Q: The target is the bacterial large ribosomal subunit protein uL24: MSNMKLKKGDIVMVIAGKEKGKTAKIVRVLRDENRVLLDGLNLVKRHRRADRQGKKGQIVDLPQPLHASNVMIVDPKSGKPSRIKITRGKDGARERVAVKSGEKIK

The starting binder is an antibody Fv: VH: QVQLVQSGAEVKKPGSSVKVSCKASGYTFTDYYMNWVRQAPGQGLEWMGRVEPKDGDTDYAEKFKKRVTITADKSTSTAYMELSSLRSEDTAVYYCARESFYYDGFEYWGQGTLVTVSS VL: EIVLTQSPDFQSVTPKEKVTITCSANSAILYVYWYQQKPDQSPKLWVHGSGKLASGVPSRFSGSGSGTDFTLTINSLEAEDAATYYCHHSSSEDATFGGGTKVEIK

In silico complex, binder last:
């Protein structure tokens, strides 16, 4: 994970590539690869095998990971992409804020 | 086939603690977030927290943050939820619920564990 | 903190008629999930945030909505649809359920 500030559940905007400009929730962070999975974006069609009890394979749309550099947090106040700053709350707990607005990322 | 099998019902006194287990099978335990949700008799569903078994990272609902501890034991593929300083209003059925790999809906649920807190 | 308010708390509906359940968030979110729960059973994932039906869910169910207002619809109620339905949202720090809507056959 080292330098990744993105978390599962964050609302992000894709800033590069074919999905540029679209907004989605992060459903998984792949820290070792510096990648994220977005719900409903970057889909590819995959042939899912029939299980031993099922009769038919099917084609499903599965999200493919995107490199974290291709997304930015959506500032909860402005709705625009923003960088993330780490601050400390009153109990010393790490807090993430959107740089542009200073709003806490929830 | 995915299964989540929880520990049996418990009766506890106020002020004590309870630790509910959720044994997972049929999938790679470390790949999926595990959530804990409770339901008081006749009431709705209330999320308590979640754990990422791979790293042990947790998120807790603010209401329970000071009293709940959620853990995962990778060697036994078992998640745990411990709730301390029990009160009568903690009487509920406690569920573990596993997320999908590709979305954060709660795809599989354990059978539930009734915890009764009474003096 | 996101709060989900479901309406109505309870409906008694004649078979074959339409059921509409609403879930309102106190601030904008991307989507909700829907769960069905029958007495003495665990909840079951029923409708995904995208509107996709979970495996085995009849096509008479649909989910829709955006922003703060989300709807689960049963276009022709069947006896087996009598249950309590919950909406659900997850964020980076929290998750929450609506209060539930109990649907009975009249």
């Amino acid at each position: 994970m080292s330098n990744m500030k993105l978390k599962k559940g964050d609302i992000v905007m894709v800033i590069a590539g074919k999905e540029k400009g679209k907004t989605a929730k992060i459903v998984r962070v792949l820290r070792d690869e510096n990648r994220v999975l977005l719900d409903g974006l970057n889909l590819v069609k995959r042939h899912r095998r029939a299980d031993r009890q099922g009769k038919k394979g099917q084609i499903v749309d599965l999200p493919q990971p995107l490199h974290a550099s291709n997304v930015m947090i959506v500032d909860p106040k402005s709705g625009k992409p923003s960088r993330i700053k780490i601050t400390r709350g009153k109990d010393g707990a790490r807090e993430r804020v959107a740089v542009k607005s200073g709003e806490k990322i929830k | 086939q995915v299964q989540l099998v929880q520990s049996g019902a418990e009766v506890k006194k106020p002020g004590s603690s309870v630790k509910v287990s959720c044994k997972a099978s049929g999938y790679t335990f470390t790949d999926y977030y595990m959530n804990w949700v409770r339901q008081a008799p006749g009431q709705g569903l209330e999320w308590m927290g979640r754990v990422e078994p791979k790293d042990g990272d947790t998120d807790y609902a603010e209401k329970f943050k000071k009293r709940v501890t959620i853990t995962a034991d990778k060697s036994t593929s078992t998640a745990y939820m411990e709730l301390s300083s029990l009160r009568s209003e903690d009487t509920a059925v406690y569920y573990c619920a596993r997320e999908s790999f590709y979305y954060d809906g709660f795809e599989y649920w354990g059978q539930g564990t009734l915890v009764t807190v009474s003096s | 903190e996101i709060v989900l308010t479901q309406s109505p708390d309870f409906q008694s509906v004649t078979p074959k008629e339409k059921v509409t359940i609403t879930c309102s968030a106190n601030s904008a979110i991307l989507y909700v999930y829907w769960y069905q729960q029958k007495p003495d059973q665990s909840p079951k994932l029923w409708v995904h945030g995208s509107g996709k039906l979970a495996s085995g869910v009849p096509s008479r169910f649909s989910g829709s909505g955006s922003g703060t207002d989300f709807t689960l619809t049963i276009n022709s109620l069947e006896a087996e649809d009598a249950a309590t339905y919950y909406c659900h949202h997850s964020s980076s720090e929290d998750a929450t359920f609506g209060g539930g809507t109990k649907v009975e056959i009249k």

Where do the two meet?

A: Every structure and outcome here is a computed prediction, untested by experiment. The site spans target strands and loops rich in positive charge, including Lys7, Lys8, Lys25 and Arg28, with hydrophobic footholds at Ile11, Leu37, Leu62 and Pro63. Binder residues carry H: or L: for the heavy or light chain, while target residues have no prefix. Numbering runs sequentially along each chain.

Q: What does the first step, H:F101W in CDR-H3, do?

A: It underperforms the start in silico. H:Phe101 rests against Arg28 and Leu37 and makes a backbone hydrogen bond to Arg28. Tryptophan keeps the Arg28 contacts but trades Leu37 for Leu30, suggesting that the larger ring fits less well.

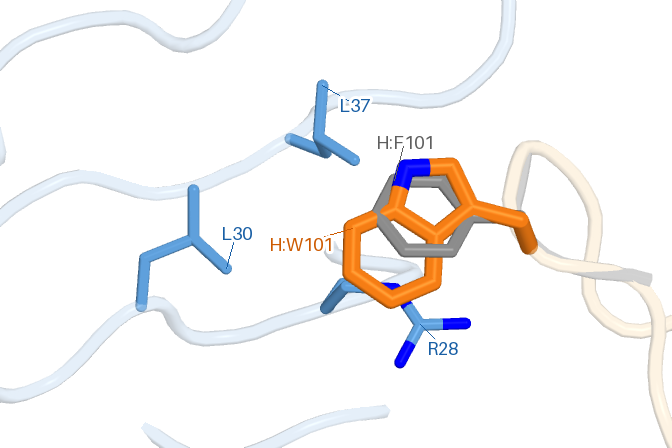
H:F101W beside Arg28, Leu30 and Leu37, with the old side chain gray, the new one orange and target residues blue. Throughout, dashed lines are the polar contacts of just the one model drawn; only those that persist from model to model count as bonds in the text.

Q: And H:F101L at the same position?

A: This is expected to reduce affinity sharply. Leucine retains the backbone bond but no longer packs against Arg28 or Leu37. New polar contacts elsewhere apparently cannot replace the flat ring, so the start remains the running best.

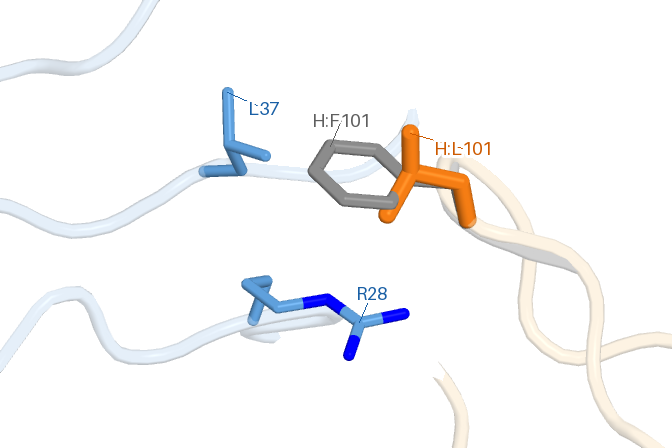
H:F101L with target residues Arg28 and Leu37.

Q: What about H:D55Y in CDR-H2?

A: It is expected to enhance affinity and becomes the running best. The aspartate only grazes Arg31, whereas tyrosine lies against it and hydrogen-bonds to Asp32. A long aromatic side chain with a polar tip seems well suited to reaching both helix residues.

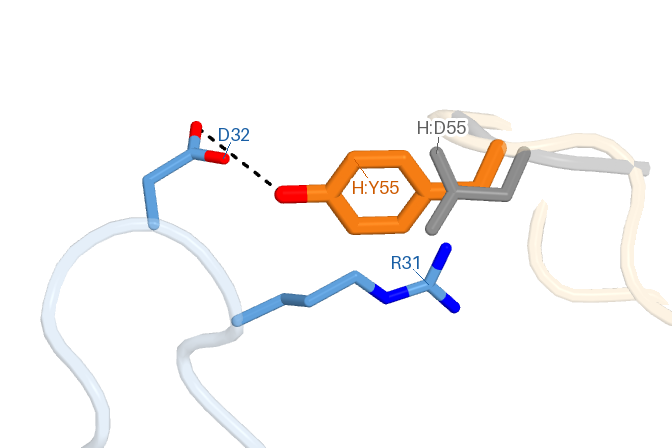
H:D55Y with target residues Arg31 and Asp32.

Q: On that background, how does H:F101Y + H:D104L in CDR-H3 fare?

A: The pair underperforms in silico. H:Tyr101 holds Arg28 but loses Leu37. H:Leu104 gives up the aspartate's salt bridge to Lys25, while spreading its packing to Lys8, Gly9 and Val27. Either loss could matter, and this step cannot separate them.

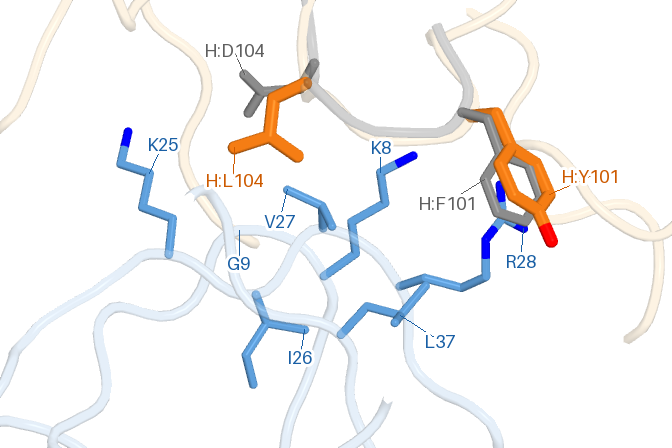
H:F101Y + H:D104L amid target residues including Lys8, Lys25, Val27, Arg28 and Leu37.

Q: What happens with H:Y102V in the same loop?

A: Predicted affinity falls. In the running best, the tyrosine covers Leu37, Leu62 and Pro63. Valine reaches only Pro63 and is probably too short to span this hydrophobic patch.

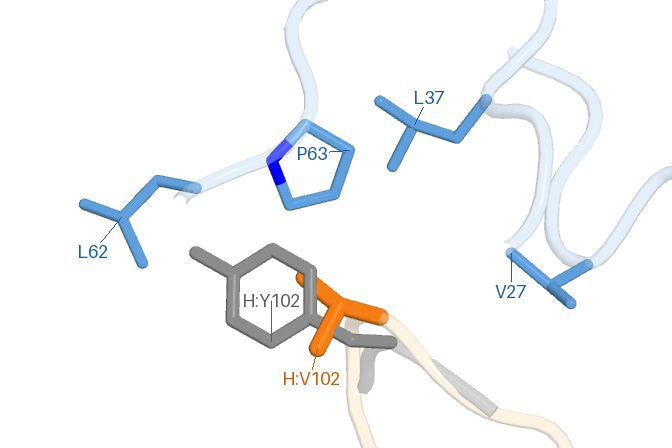
H:Y102V with target residues Val27, Leu37, Leu62 and Pro63.

Q: And H:Y33E + H:Y55P, in CDR-H1 and CDR-H2?

A: This underperforms by a wide margin in silico. It removes one ring from Lys8 and another from Arg31 and Asp32. The modelled complex is too uncertain to show what the replacements touch, so blaming those lost contacts is tentative.

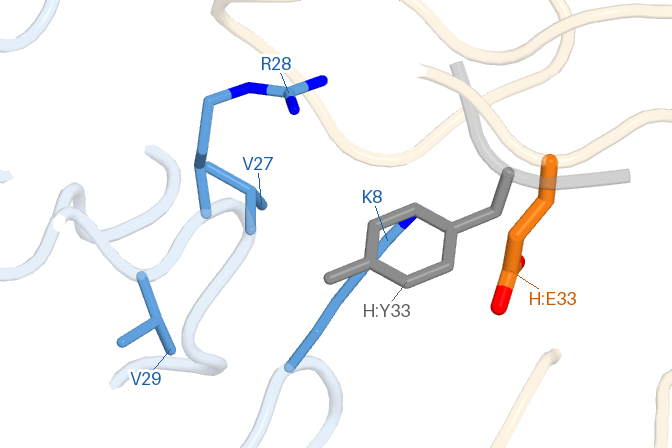
H:Y33E with target residues Lys8, Val27, Arg28 and Val29.

Q: What comes of H:F101I + L:E93D, which pairs CDR-H3 with CDR-L3?

A: It is expected to reduce affinity. Isoleucine merely brushes Val27, Arg28 and Leu37, without the backbone bond. The shorter L:Asp93 loses a salt bridge to Lys104 and leans on Lys106 instead. Elsewhere, H:Tyr102 leaves Leu37 and L:Ser92 loses its bond to Arg96. Both substitutions may contribute.

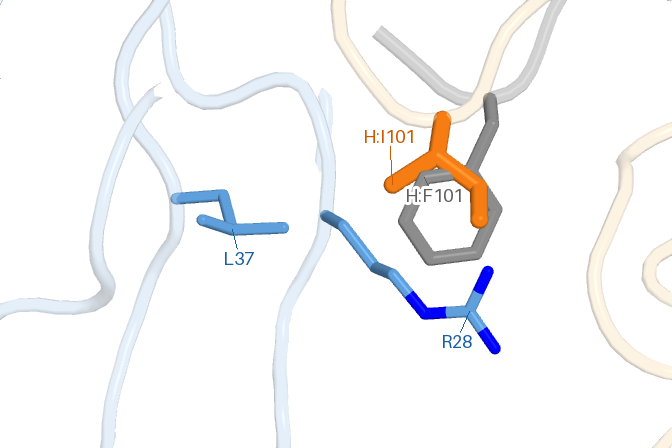
H:F101I with target residues Arg28 and Leu37.

Q: How does H:Y33Q do alone?

A: Predicted affinity drops steeply. Tyrosine lies against Lys8, which glutamine hardly reaches, and the salt bridge from H:Asp59 to Lys7 also disappears. The lysine's hydrocarbon stem probably benefits from a broad ring beside it.

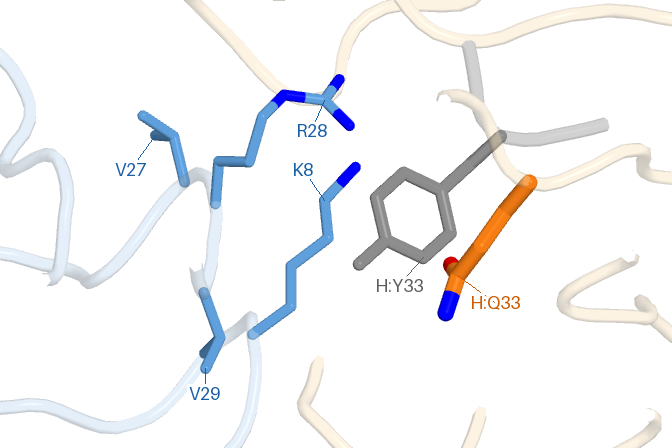
H:Y33Q with target residues Lys8, Val27, Arg28 and Val29.

Q: What about H:R50Q + L:S92T, in CDR-H2 and CDR-L3?

A: Together they outperform the running best in silico and are carried forward with H:D55Y. H:Arg50 places a positive charge near Lys8, and glutamine replaces that likely repulsion with a hydrogen bond. L:Thr92 gives up serine's bonds to Lys7, Arg96 and Lys106, but packs against Lys7 and bonds to the backbone of Gly9 and Asp10.

Salt bridges also shift: Lys7 switches from H:Asp59 to L:Glu93, and L:Asp94 engages Lys106. Neither substitution can be credited alone.

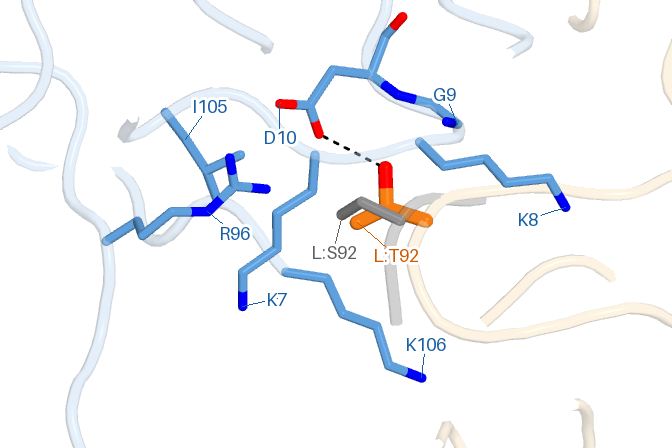
L:S92T amid target residues including Lys7, Gly9, Asp10, Arg96 and Lys106.

Q: From there, what does H:K54R + H:D104E do?

A: It underperforms in silico. In CDR-H2, H:Lys54 forms a salt bridge with Asp32, while arginine finds no stable partner. H:Glu104 preserves the bridge to Lys25, but light-chain packing on Ala24 and Gly9 is lost. Keeping the charges is apparently not enough when side-chain shapes change.

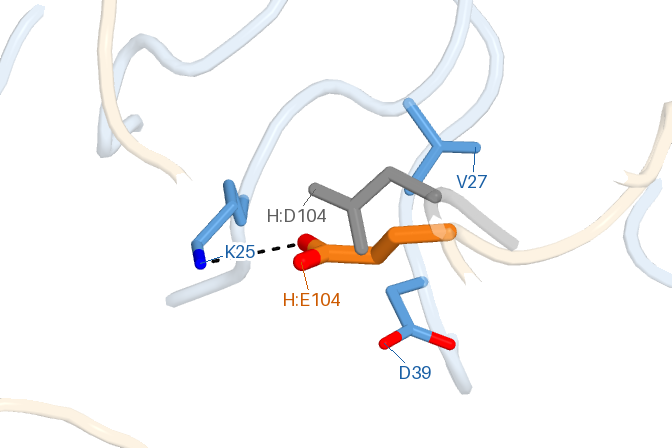
H:D104E with target residues Lys25, Val27 and Asp39.

Q: And H:Y33W, back in CDR-H1?

A: Predicted affinity is essentially unchanged, so tyrosine stays. Tryptophan maintains the Lys8 packing, though it lacks the Arg28 contact that tyrosine now makes. Alongside the glutamine result, this suggests that a ring against Lys8 is what counts.

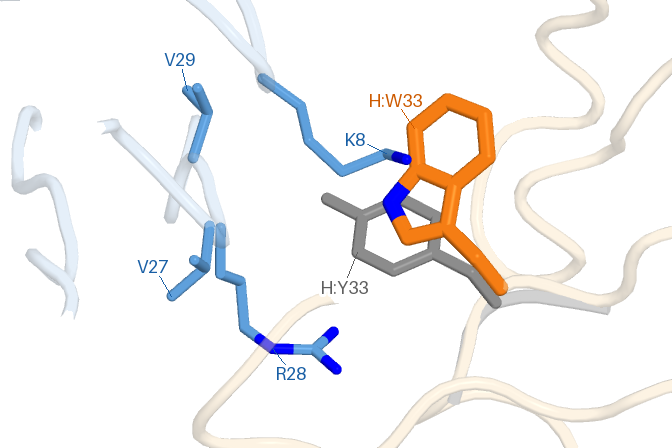
H:Y33W with target residues Lys8, Val27, Arg28 and Val29.

Q: What if H:Y55D restores the starting residue?

A: That is expected to reduce affinity greatly. Aspartate forms a salt bridge with Arg31, but sacrifices the packing on Arg31 and Asp32 and the hydrogen bond to Asp32. Some packing elsewhere goes too. Here the tyrosine's fit appears to be worth more than an opposite charge.

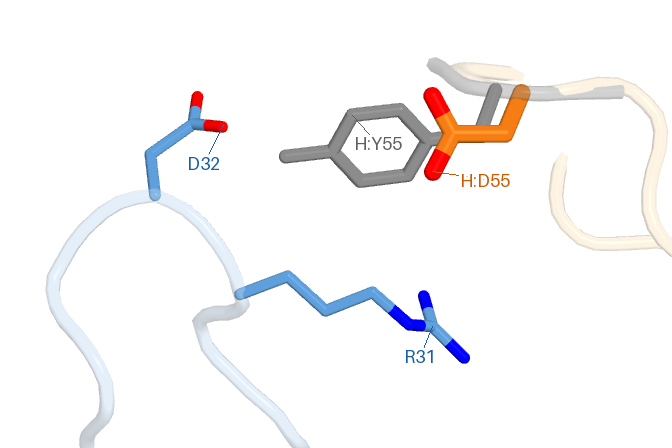
H:Y55D with target residues Arg31 and Asp32.

Q: How does L:Y31S + L:S90N, in CDR-L1 and CDR-L3, compare?

A: In silico, it underperforms the running best. L:Tyr31 sits against Lys25 and Asp39 and hydrogen-bonds to the latter, whereas serine scarcely meets Asp39. L:Asn90 keeps the backbone bond to Lys25. The missing ring is the likelier cause, although it is not isolated.

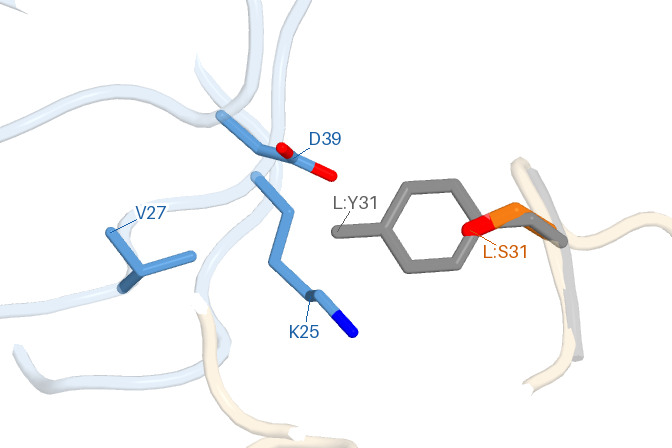
L:Y31S with target residues Lys25, Val27 and Asp39.

Q: What about H:Y103D + L:L30K, in CDR-H3 and CDR-L1?

A: A large loss of affinity is predicted, which the direct contacts do not explain. Heavy position 103 makes little contact either way, and L:Lys30 keeps leucine's packing on Ile11 and Ala24 while adding a hydrogen bond to Thr23. However, H:Asp104 stops packing against Lys25 and Val27, so CDR-H3 may be disturbed.

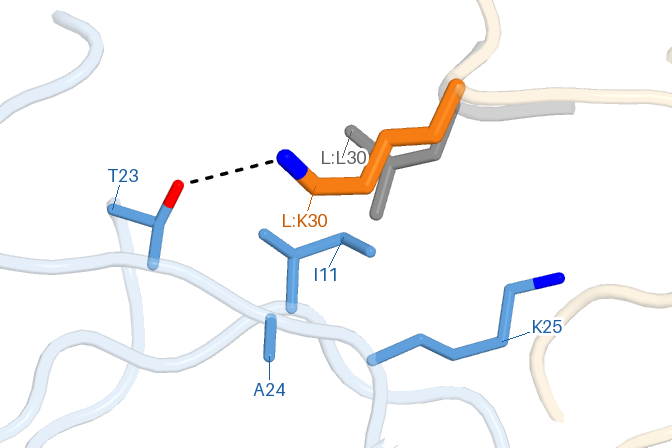
L:L30K with target residues Ile11, Thr23, Ala24 and Lys25.

Q: And H:S100D in CDR-H3?

A: It underperforms heavily in silico. Serine makes a backbone hydrogen bond to Arg28, while aspartate only skims that residue. H:Tyr33 also loses Arg28, and the bridge from L:Asp94 to Lys106 breaks. The larger, charged side chain may shift the loop.

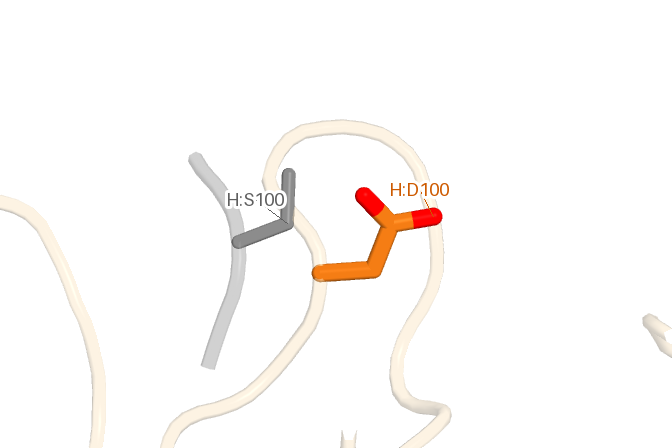
H:S100D, with no target residue near enough to be drawn.

Q: What does H:Y102W + H:D104P do in that loop?

A: The pair is expected to reduce affinity substantially. Tryptophan still covers Leu62 and Pro63, but proline abandons the Lys25 salt bridge and the packing on Lys25 and Val27, resting on Asp39 instead. L:Thr92 also loses its bonds to the target backbone. Proline's rigidity and lack of charge are plausible causes, though tryptophan may share responsibility.

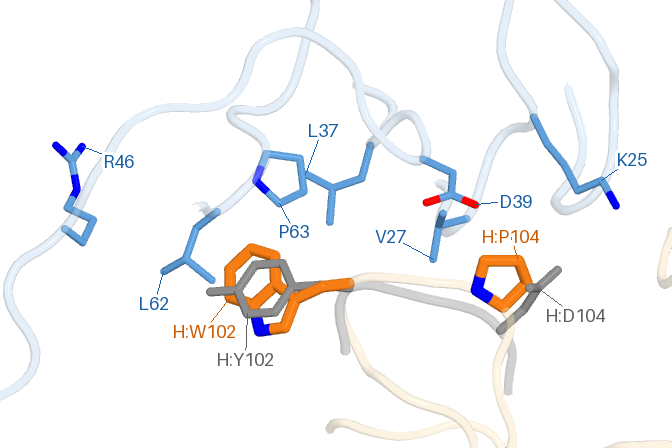
H:Y102W + H:D104P amid target residues including Lys25, Val27, Asp39, Leu62 and Pro63.

Q: Which design is best overall?

A: H:R50Q + H:D55Y + L:S92T, which far outperforms the start in silico and has a confidently predicted interface. Its sequence is: VH: QVQLVQSGAEVKKPGSSVKVSCKASGYTFTDYYMNWVRQAPGQGLEWMGQVEPKYGDTDYAEKFKKRVTITADKSTSTAYMELSSLRSEDTAVYYCARESFYYDGFEYWGQGTLVTVSS VL: EIVLTQSPDFQSVTPKEKVTITCSANSAILYVYWYQQKPDQSPKLWVHGSGKLASGVPSRFSGSGSGTDFTLTINSLEAEDAATYYCHHSSTEDATFGGGTKVEIK

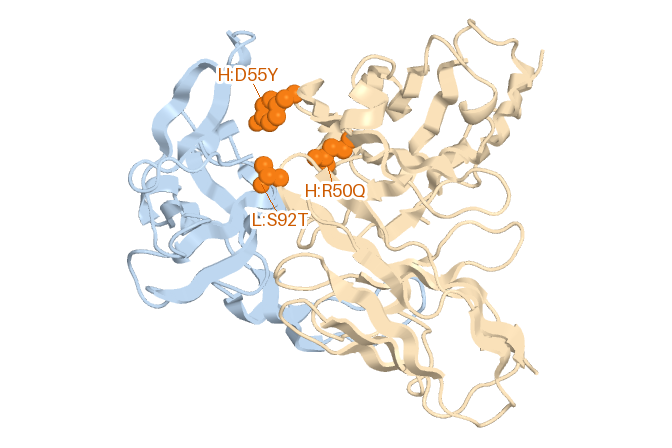
The final complex, with the target pale blue, the binder pale orange and the side chains changed from the start as orange spheres.

Q: So what does this target want from a binder?

A: The predictions favor aromatic rings against both hydrophobic patches and charged side chains. That means H:Phe101 on Arg28 and Leu37, H:Tyr102 over Leu62 and Pro63, H:Tyr55 on Arg31 and Asp32, and tyrosine or tryptophan at heavy position 33 beside Lys8. They also favor the small H:Ser100 near Arg28.

On the less certain evidence of paired substitutions, they favor neutral H:Gln50 by Lys8, L:Thr92 along Gly9 and Asp10, L:Tyr31 at Asp39, and salt bridges from H:Asp104 to Lys25 and H:Lys54 to Asp32.

They disfavor shrinking the rings, losing the Leu37 contact at heavy position 101 and, more tentatively, placing proline in the contact loops. Adding acidic residues simply because the target is basic is also a poor bet, since aspartate at heavy position 55 or 100 sharply lowers predicted affinity.